A binder for this bacterial helix-turn-helix transcriptional regulator faces a mixed chemical problem. The site combines a helical patch of leucine and alanine with positively charged arginines, tyrosine rings and small polar side chains. Covering nonpolar surface is generally favorable, but polar groups that lose their water need new partners.

The target sequence was: MTFKRSSCPITNVLDLLGDKWTLLVIRDVVLGKRRYQEFLASPEAMASNILAERLNRLLAAGLIRRHAYQRNPVRYEYRLTKRGEGLEPILEAIIVWGKKQYPGTKKFPRVRASETRTPHARNLKPQKA

The starting design, an 81-residue minibinder, was: SLRRYERRLRRLWRRYRGTPISRAARRYYRNAAYFYRQYDRIVRTKRRYSSADRDSLDVYEDAIQYHGEELEAEVREYLAQ

This is the structural model for those sequences.
């Protein structure tokens, strides 16, 4: 595999994950969110087209996979792959360091481990004026 | 057809500018436009569907379905006024 900018692993990770949104989508999947609307409802208020592009980026990188959970109309859940699970310790390291640097920040709680359809429905609000 | 669909949505968006209906229609239309752009790119290049191509179309289809439901809910709420 040829390297875009250098052989530095940090450089190559940043080329994939080094924007404002991609790690937050991964955070949400680690917390147990799986559905498009759950990601969209996250408090950072990602625009819908950005969310869709980031999901596509993560799929293309093999860090998440999708499966249909509904038909007519078809709807998808997104889950970490084995490769994507390797990012969990990195997220934890960011949380540990970040809590020290930004007093008052808190790790967001996990949702249910079981496959619930709307684990935190309050966070899945339709957009209203 | 695709062009008729786009004209319909653009007309709705303009008529209800600045309302929750307009915002829901914009999200629906934007994701639909991204879907058809990806689809058109795939068809024009005459390439076999890769798994990445299928993933891309499926993600936008997922977004379209959600925002279509959002739009229907906003219209229903407006009409119940």
């Amino acid at each position: 595999m040829t390297f875009k900018r250098s052989s530095c692993p940090i450089t190559n990770v940043l080329d994939l994950l080094g924007d404002k949104w991609t790690l937050l989508v991964i955070r949400d999947v680690v917390l147990g969110k799986r559905r498009y609307q759950e990601f969209l409802a996250s408090p950072e208020a990602m625009a819908s087209n950005i969310l869709a592009e980031r999901l596509n980026r993560l799929l293309a990188a093999g860090l998440i996979r999708r499966h249909a959970y509904q038909r007519n109309p078809v709807r998808y859940e997104y889950r970490l792959t084995k490769r994507g699970e390797g990012l969990e310790p990195i997220l934890e390291a960011i949380i540990v360091w970040g809590k020290k640097q930004y007093p008052g920040t808190k790790k967001f709680p996990r949702v249910r481990a079981s496959e619930t359809r709307t684990p935190h429905a309050r966070n899945l609000k339709p957009q209203k004026a | 057809s695709l062009r008729r669909y786009e004209r319909r949505l653009r007309r709705l968006w303009r008529r209800y500018r600045g309302t929750p209906i307009s915002r829901a229609a914009r999200r629906y239309y934007r994701n639909a436009a991204y879907f058809y752009r990806q689809y058109d790119r795939i068809v024009r290049t005459k390439r076999r569907y890769s798994s990445a191509d299928r993933d891309s179309l499926d993600v936008y289809e997922d977004a379209i379905q959600y925002h279509g439901e959002e739009l229907e809910a906003e219209v229903r709420e407006y009409l119940a006024q």

All structures and all gains or losses in binding were computed, and none was checked by experiment.

The binder's third helix supplied most of the interface, while its second helix met target Ser48 and Asn49. Each variant was made from the best design so far and compared with it, and all mutations were in the binder.

Ala63Gln ranked far worse. The original alanine, on the third helix, rested against target Tyr36, whereas the glutamine variant could not be placed reliably on the target. A polar amide may have been costly to bury beside that ring. Alanine stayed.

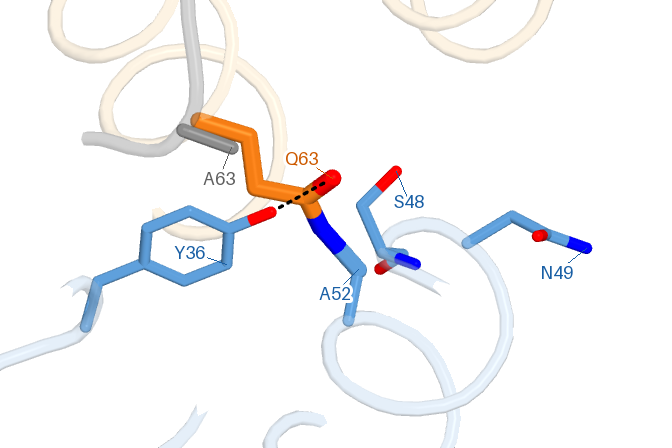
Ala63Gln is shown near target Tyr36, Ser48, Asn49 and Ala52, with the old side chain gray, the new one orange and target residues blue. Dashes in these pictures mark polar contacts in a single prediction; the text counts only contacts that most of the models share.

Arg27Leu, Asp58Glu and His67Val together were predicted to bind more weakly and were dropped. The longer Glu58 kept the salt bridge to target Arg66 but lost aspartate's hydrogen bond to target Tyr76. Valine could not replace histidine's hydrogen bond to target Tyr36, and position 27, on the second helix, lost only a glancing contact. The binder also shifted. The missing hydrogen bonds were plausible causes, though no mutation was tested separately.

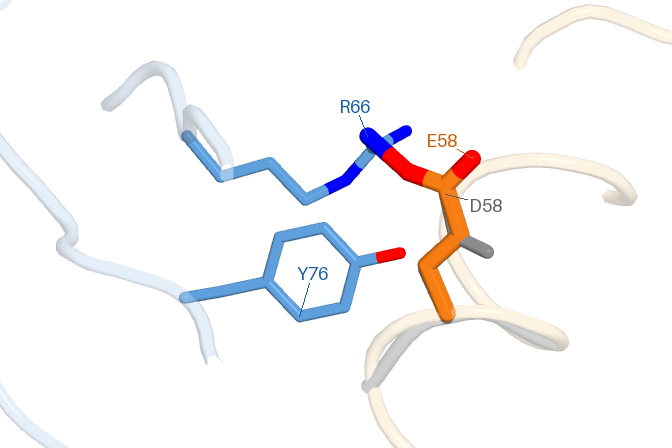
Asp58Glu is shown with target Arg66 and Tyr76.

The combination of Asp55Ile, Ala63Glu and His67Asp was far inferior by the score. Binder Asp55 had paired with target Arg66 and touched target Leu59, while the other two positions had met target Tyr36. No dependable complex emerged. Removing a salt bridge and bringing acids beside an aromatic ring could both have contributed.

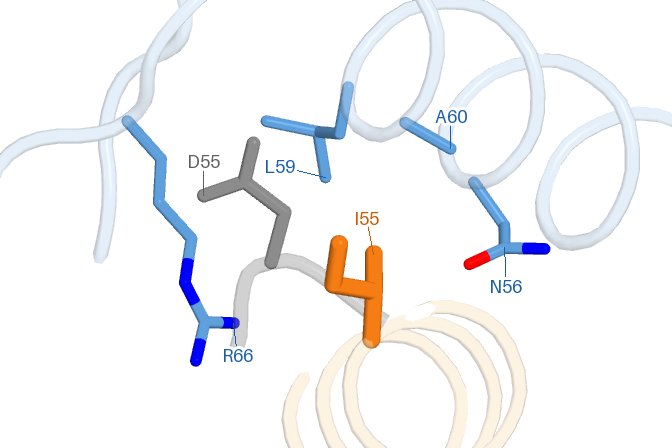
Asp55Ile is shown among target Asn56, Leu59, Ala60 and Arg66.

Glu61Lys was predicted to be harmful, leaving the starting design in place. This third-helix glutamate had lain against target Val74, and the variant's placement was uncertain. A positive charge might have been unwelcome near the target's arginines, but the valine contact itself did not explain the result.

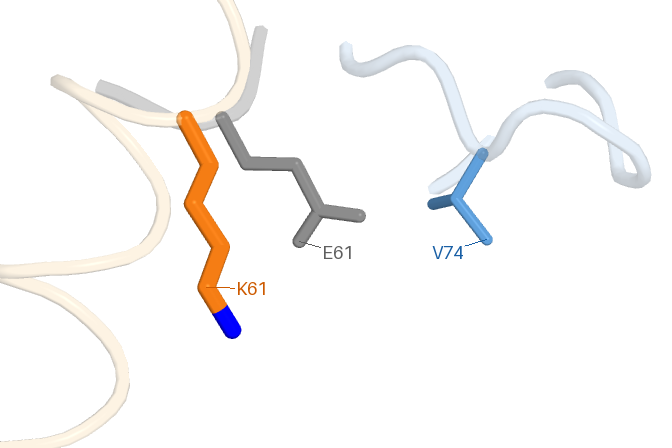
Glu61Lys is shown beside target Val74.

With Ala63Met, Gln65Asn and Glu70Gln, the binder ranked far better, and all three were carried forward. Methionine lay against target Tyr36, as alanine had. Asn65 stayed on target Pro73 but traded glutamine's contact with target Arg75 for a hydrogen bond to the backbone of target Val74. Position 70 made no lasting contact in either form.

Elsewhere, binder Glu69 reached target Gln70 and Pro73, and binder His67 switched its hydrogen bond from target Tyr36 to Ser48. The shorter amide at 65 may have suited the target's loop, but the gain belonged to the group.

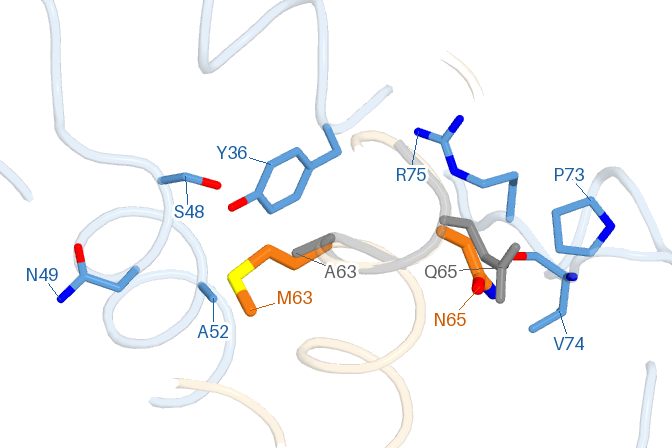
Gln65Asn and Ala63Met are shown with target residues including Tyr36, Pro73, Val74 and Arg75.

Asp62Ala was predicted to bind far more weakly and was rejected. From the middle of the third helix's binding face, aspartate had formed a salt bridge with target Arg75 and hydrogen bonds to the target's Tyr76 backbone and Tyr78. Alanine merely touched that Tyr76. The binder moved, and its Val59 left target Leu55 and Tyr78, suggesting that the carboxylate had also held neighboring residues in register.

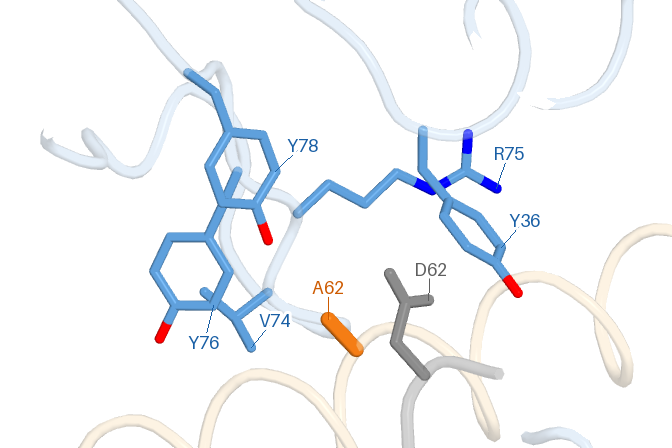
Asp62Ala is shown with target Tyr36, Val74, Arg75, Tyr76 and Tyr78.

Arg41Lys was predicted to be harmless, ranking about the same. Neither side chain at this second-helix position engaged the target consistently, and the positive charge was preserved. Arginine was retained.

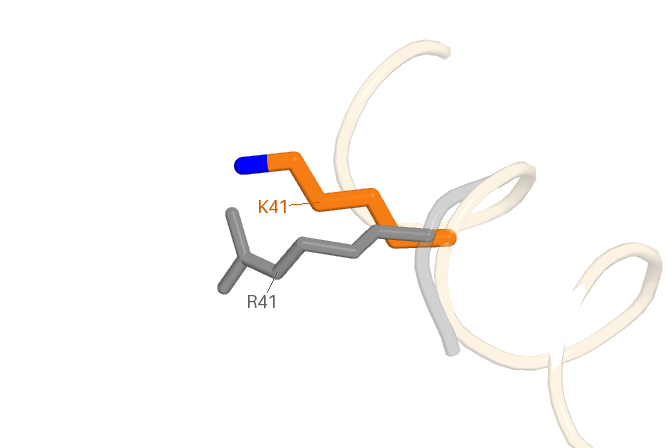
Arg41Lys is shown with no target residue near enough to draw.

Asp55Asn left the ranking essentially unchanged and was not adopted. Asparagine still touched target Leu59 and replaced the salt bridge to target Arg66 with a hydrogen bond. A neutral polar group of similar shape was apparently enough at this end of the interface.

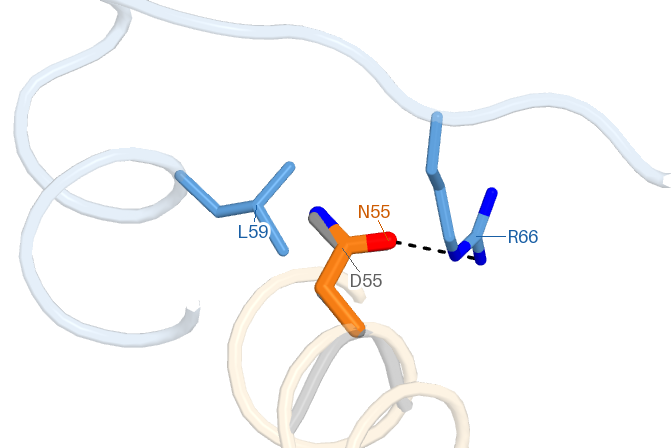
Asp55Asn is shown beside target Leu59 and Arg66.

The Phe35His variant was predicted to bind far more tightly and became the best design so far. Phenylalanine, on the second helix, had found no stable partner, whereas histidine hydrogen-bonded to target Ser48. Binder Asn31 gave up its bond to that serine, binder His67 regained target Tyr36, and binder Met63 reached target Leu51. Histidine's ring nitrogens probably suited the serine hydroxyl better than an all-carbon ring did.

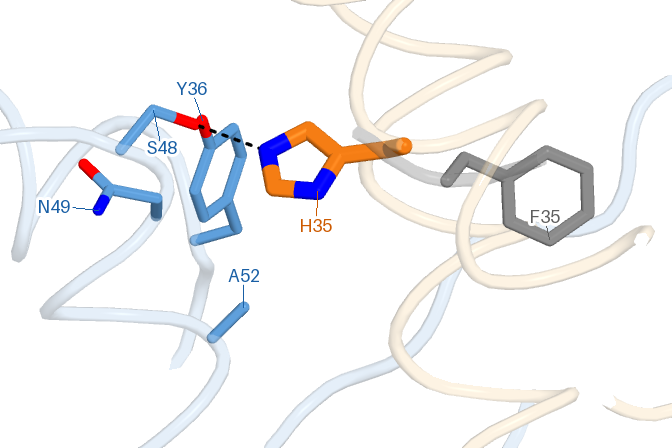
Phe35His is shown with target Tyr36, Ser48, Asn49 and Ala52.

His35Phe, Asp62Glu and Glu77Lys jointly ranked far worse. The return to phenylalanine removed the bond to target Ser48. Glu62 kept the hydrogen bonds to target Tyr76 and Tyr78 but lost the salt bridge to target Arg75, despite its unchanged charge. Position 77 stayed off the interface. Because the reversal at 35 could have explained much of the decline, the cost of the longer acid remained uncertain.

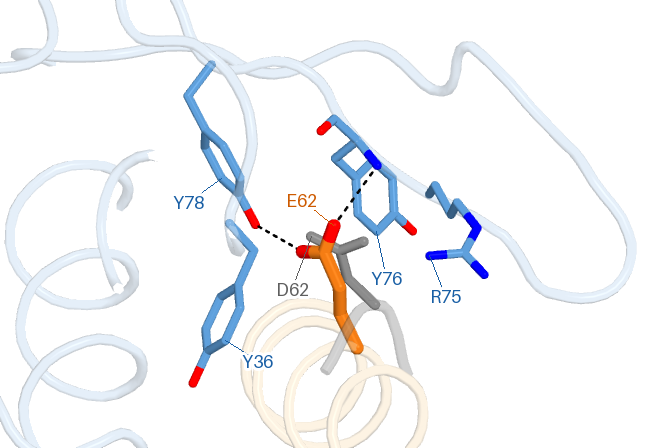
Asp62Glu is shown among target Tyr36, Arg75, Tyr76 and Tyr78.

Combining Glu61Asp, Met63Gln and His67Asp was predicted to be very harmful. The shorter Asp61 only grazed target Val74. Gln63 hydrogen-bonded to the target's Tyr36 and Ser48 backbone but gave up methionine's packing against target Leu51 and Ala52. Asp67 lost histidine's contacts, and binder His35 let go of target Ser48. The new hydrogen bonds evidently did not make up for these losses.

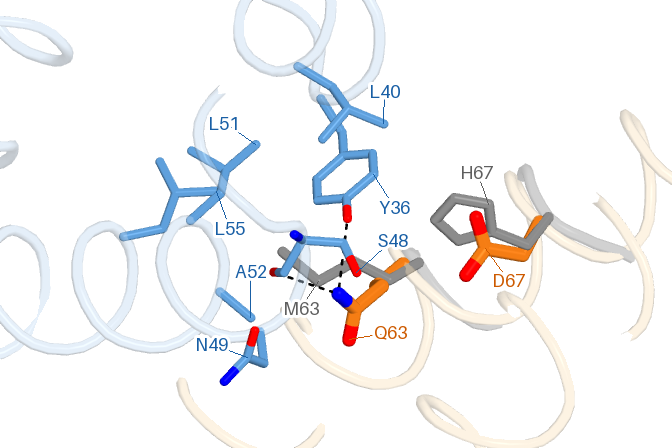
Met63Gln and His67Asp are shown with target residues including Tyr36, Ser48, Leu51 and Ala52.

A variant carrying Arg54Leu, Asp58Gln and Tyr60Met was far inferior by the score, and its bound arrangement was unresolved. Binder Arg54 and Tyr60 had only brushed the target, while binder Asp58 had bonded to target Arg66 and Tyr76. Neutralizing that acid was the likeliest cause, although it was not isolated.

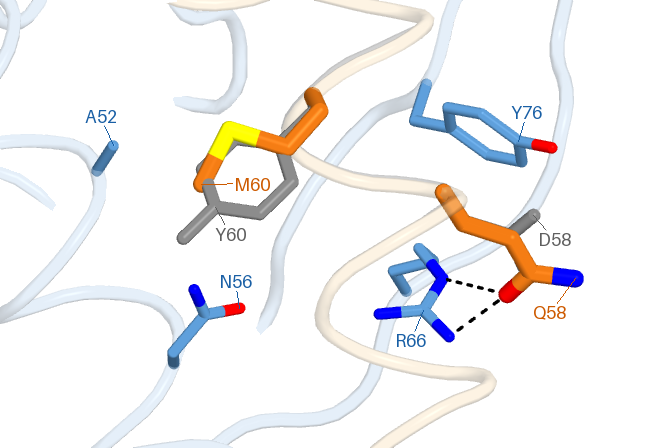
Asp58Gln and Tyr60Met are shown with target Ala52, Asn56, Arg66 and Tyr76.

Asp62Trp ranked far worse and gave no trustworthy model of the complex. A bulky, uncharged indole could hardly reproduce aspartate's bonds to target Arg75, Tyr76 and Tyr78. Since small alanine had also fared badly, the missing carboxylate was a simpler explanation than crowding alone.

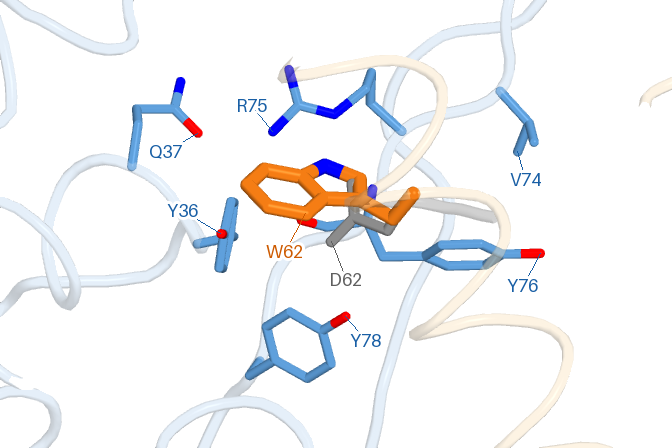
Asp62Trp, overlaid on the earlier design's pose, is shown with target residues including Arg75, Tyr76 and Tyr78.

With Val59Phe, Asp62Gly and Tyr66Val, the design was predicted to bind far more weakly. Binder Val59 had nestled against target Ala52, Leu55 and Tyr78, and binder Tyr66 had covered target Tyr36, Gln37 and Arg75. The new contacts could not be assigned with confidence. Losing the aspartate may have been sufficient, and glycine also tends to destabilize helices, so little could be concluded about positions 59 and 66.

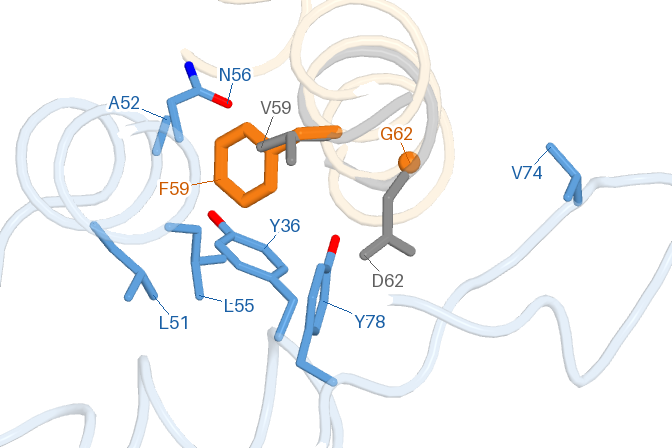
Val59Phe and Asp62Gly, overlaid on the earlier design's pose, are shown with target residues including Ala52, Leu55 and Tyr78.

His35Asn ranked worse, so histidine stayed. Asparagine lost the hydrogen bond to target Ser48 and only skimmed target Ala52. Polarity alone seemed insufficient here, perhaps because the smaller amide lacked the ring's reach or orientation.

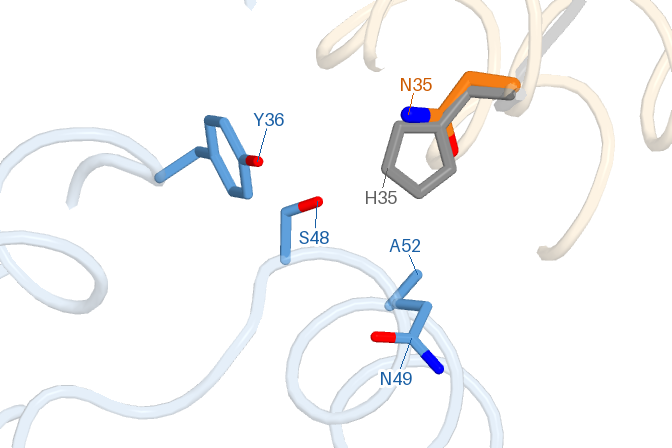
His35Asn is shown near target Tyr36, Ser48, Asn49 and Ala52.

Met63Ala was predicted to be helpful and was kept. Alanine still met target Tyr36, though it no longer reached target Leu51 or Ala52. Binder His35 now lay against target Ser48 and bonded to its backbone, while binder Asn31 regained a bond to that serine and binder His67 lost one. The smaller side chain may have let its neighbors settle more favorably. This also suggested that methionine had not driven the earlier three-mutation gain, although position 35 had changed in between.

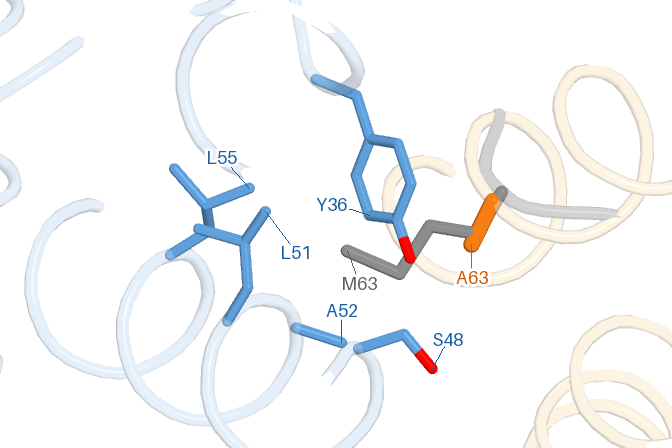
Met63Ala is shown with target Tyr36, Ser48, Leu51, Ala52 and Leu55.

That variant was the best overall. It differed from the start by Phe35His, Gln65Asn and Glu70Gln, ranked far better, and had a confidently predicted interface.

Its sequence was: SLRRYERRLRRLWRRYRGTPISRAARRYYRNAAYHYRQYDRIVRTKRRYSSADRDSLDVYEDAINYHGEQLEAEVREYLAQ

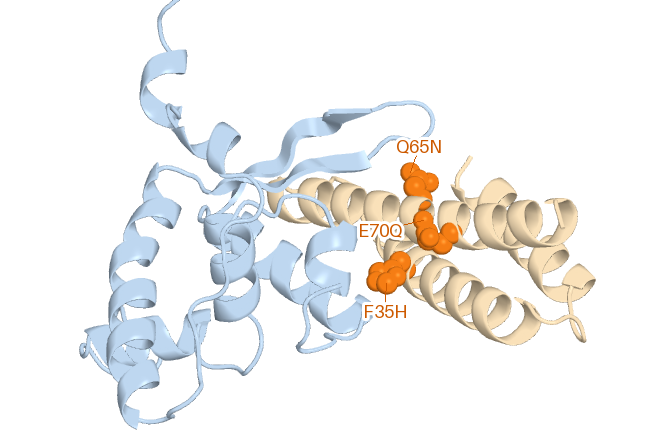
The whole final complex is shown with the target pale blue, the binder pale orange and side chains that differ from the start as orange spheres.

The predictions favored a binder anchored by Asp62, whose carboxylate joined the target's Arg75, Tyr76 backbone and Tyr78, and by His35, which met target Ser48 and outranked both phenylalanine and asparagine. Binder Asp58 and Asp55 paired with target Arg66, with asparagine an acceptable substitute at 55. Against target Tyr36, binder position 63 did best with alanine and tolerated nonpolar methionine.

The favored design also had compact, nonpolar Val59 on the target's helical patch, the rings of Tyr66 and His67 against target Tyr36, and the amide of Asn65 at the target's loop. These positions, like 58, were changed only in groups, so their preferences were less certain. The predictions argued most directly against removing the carboxylate at binder position 62, placing glutamine at 63 and reversing the charge at 61.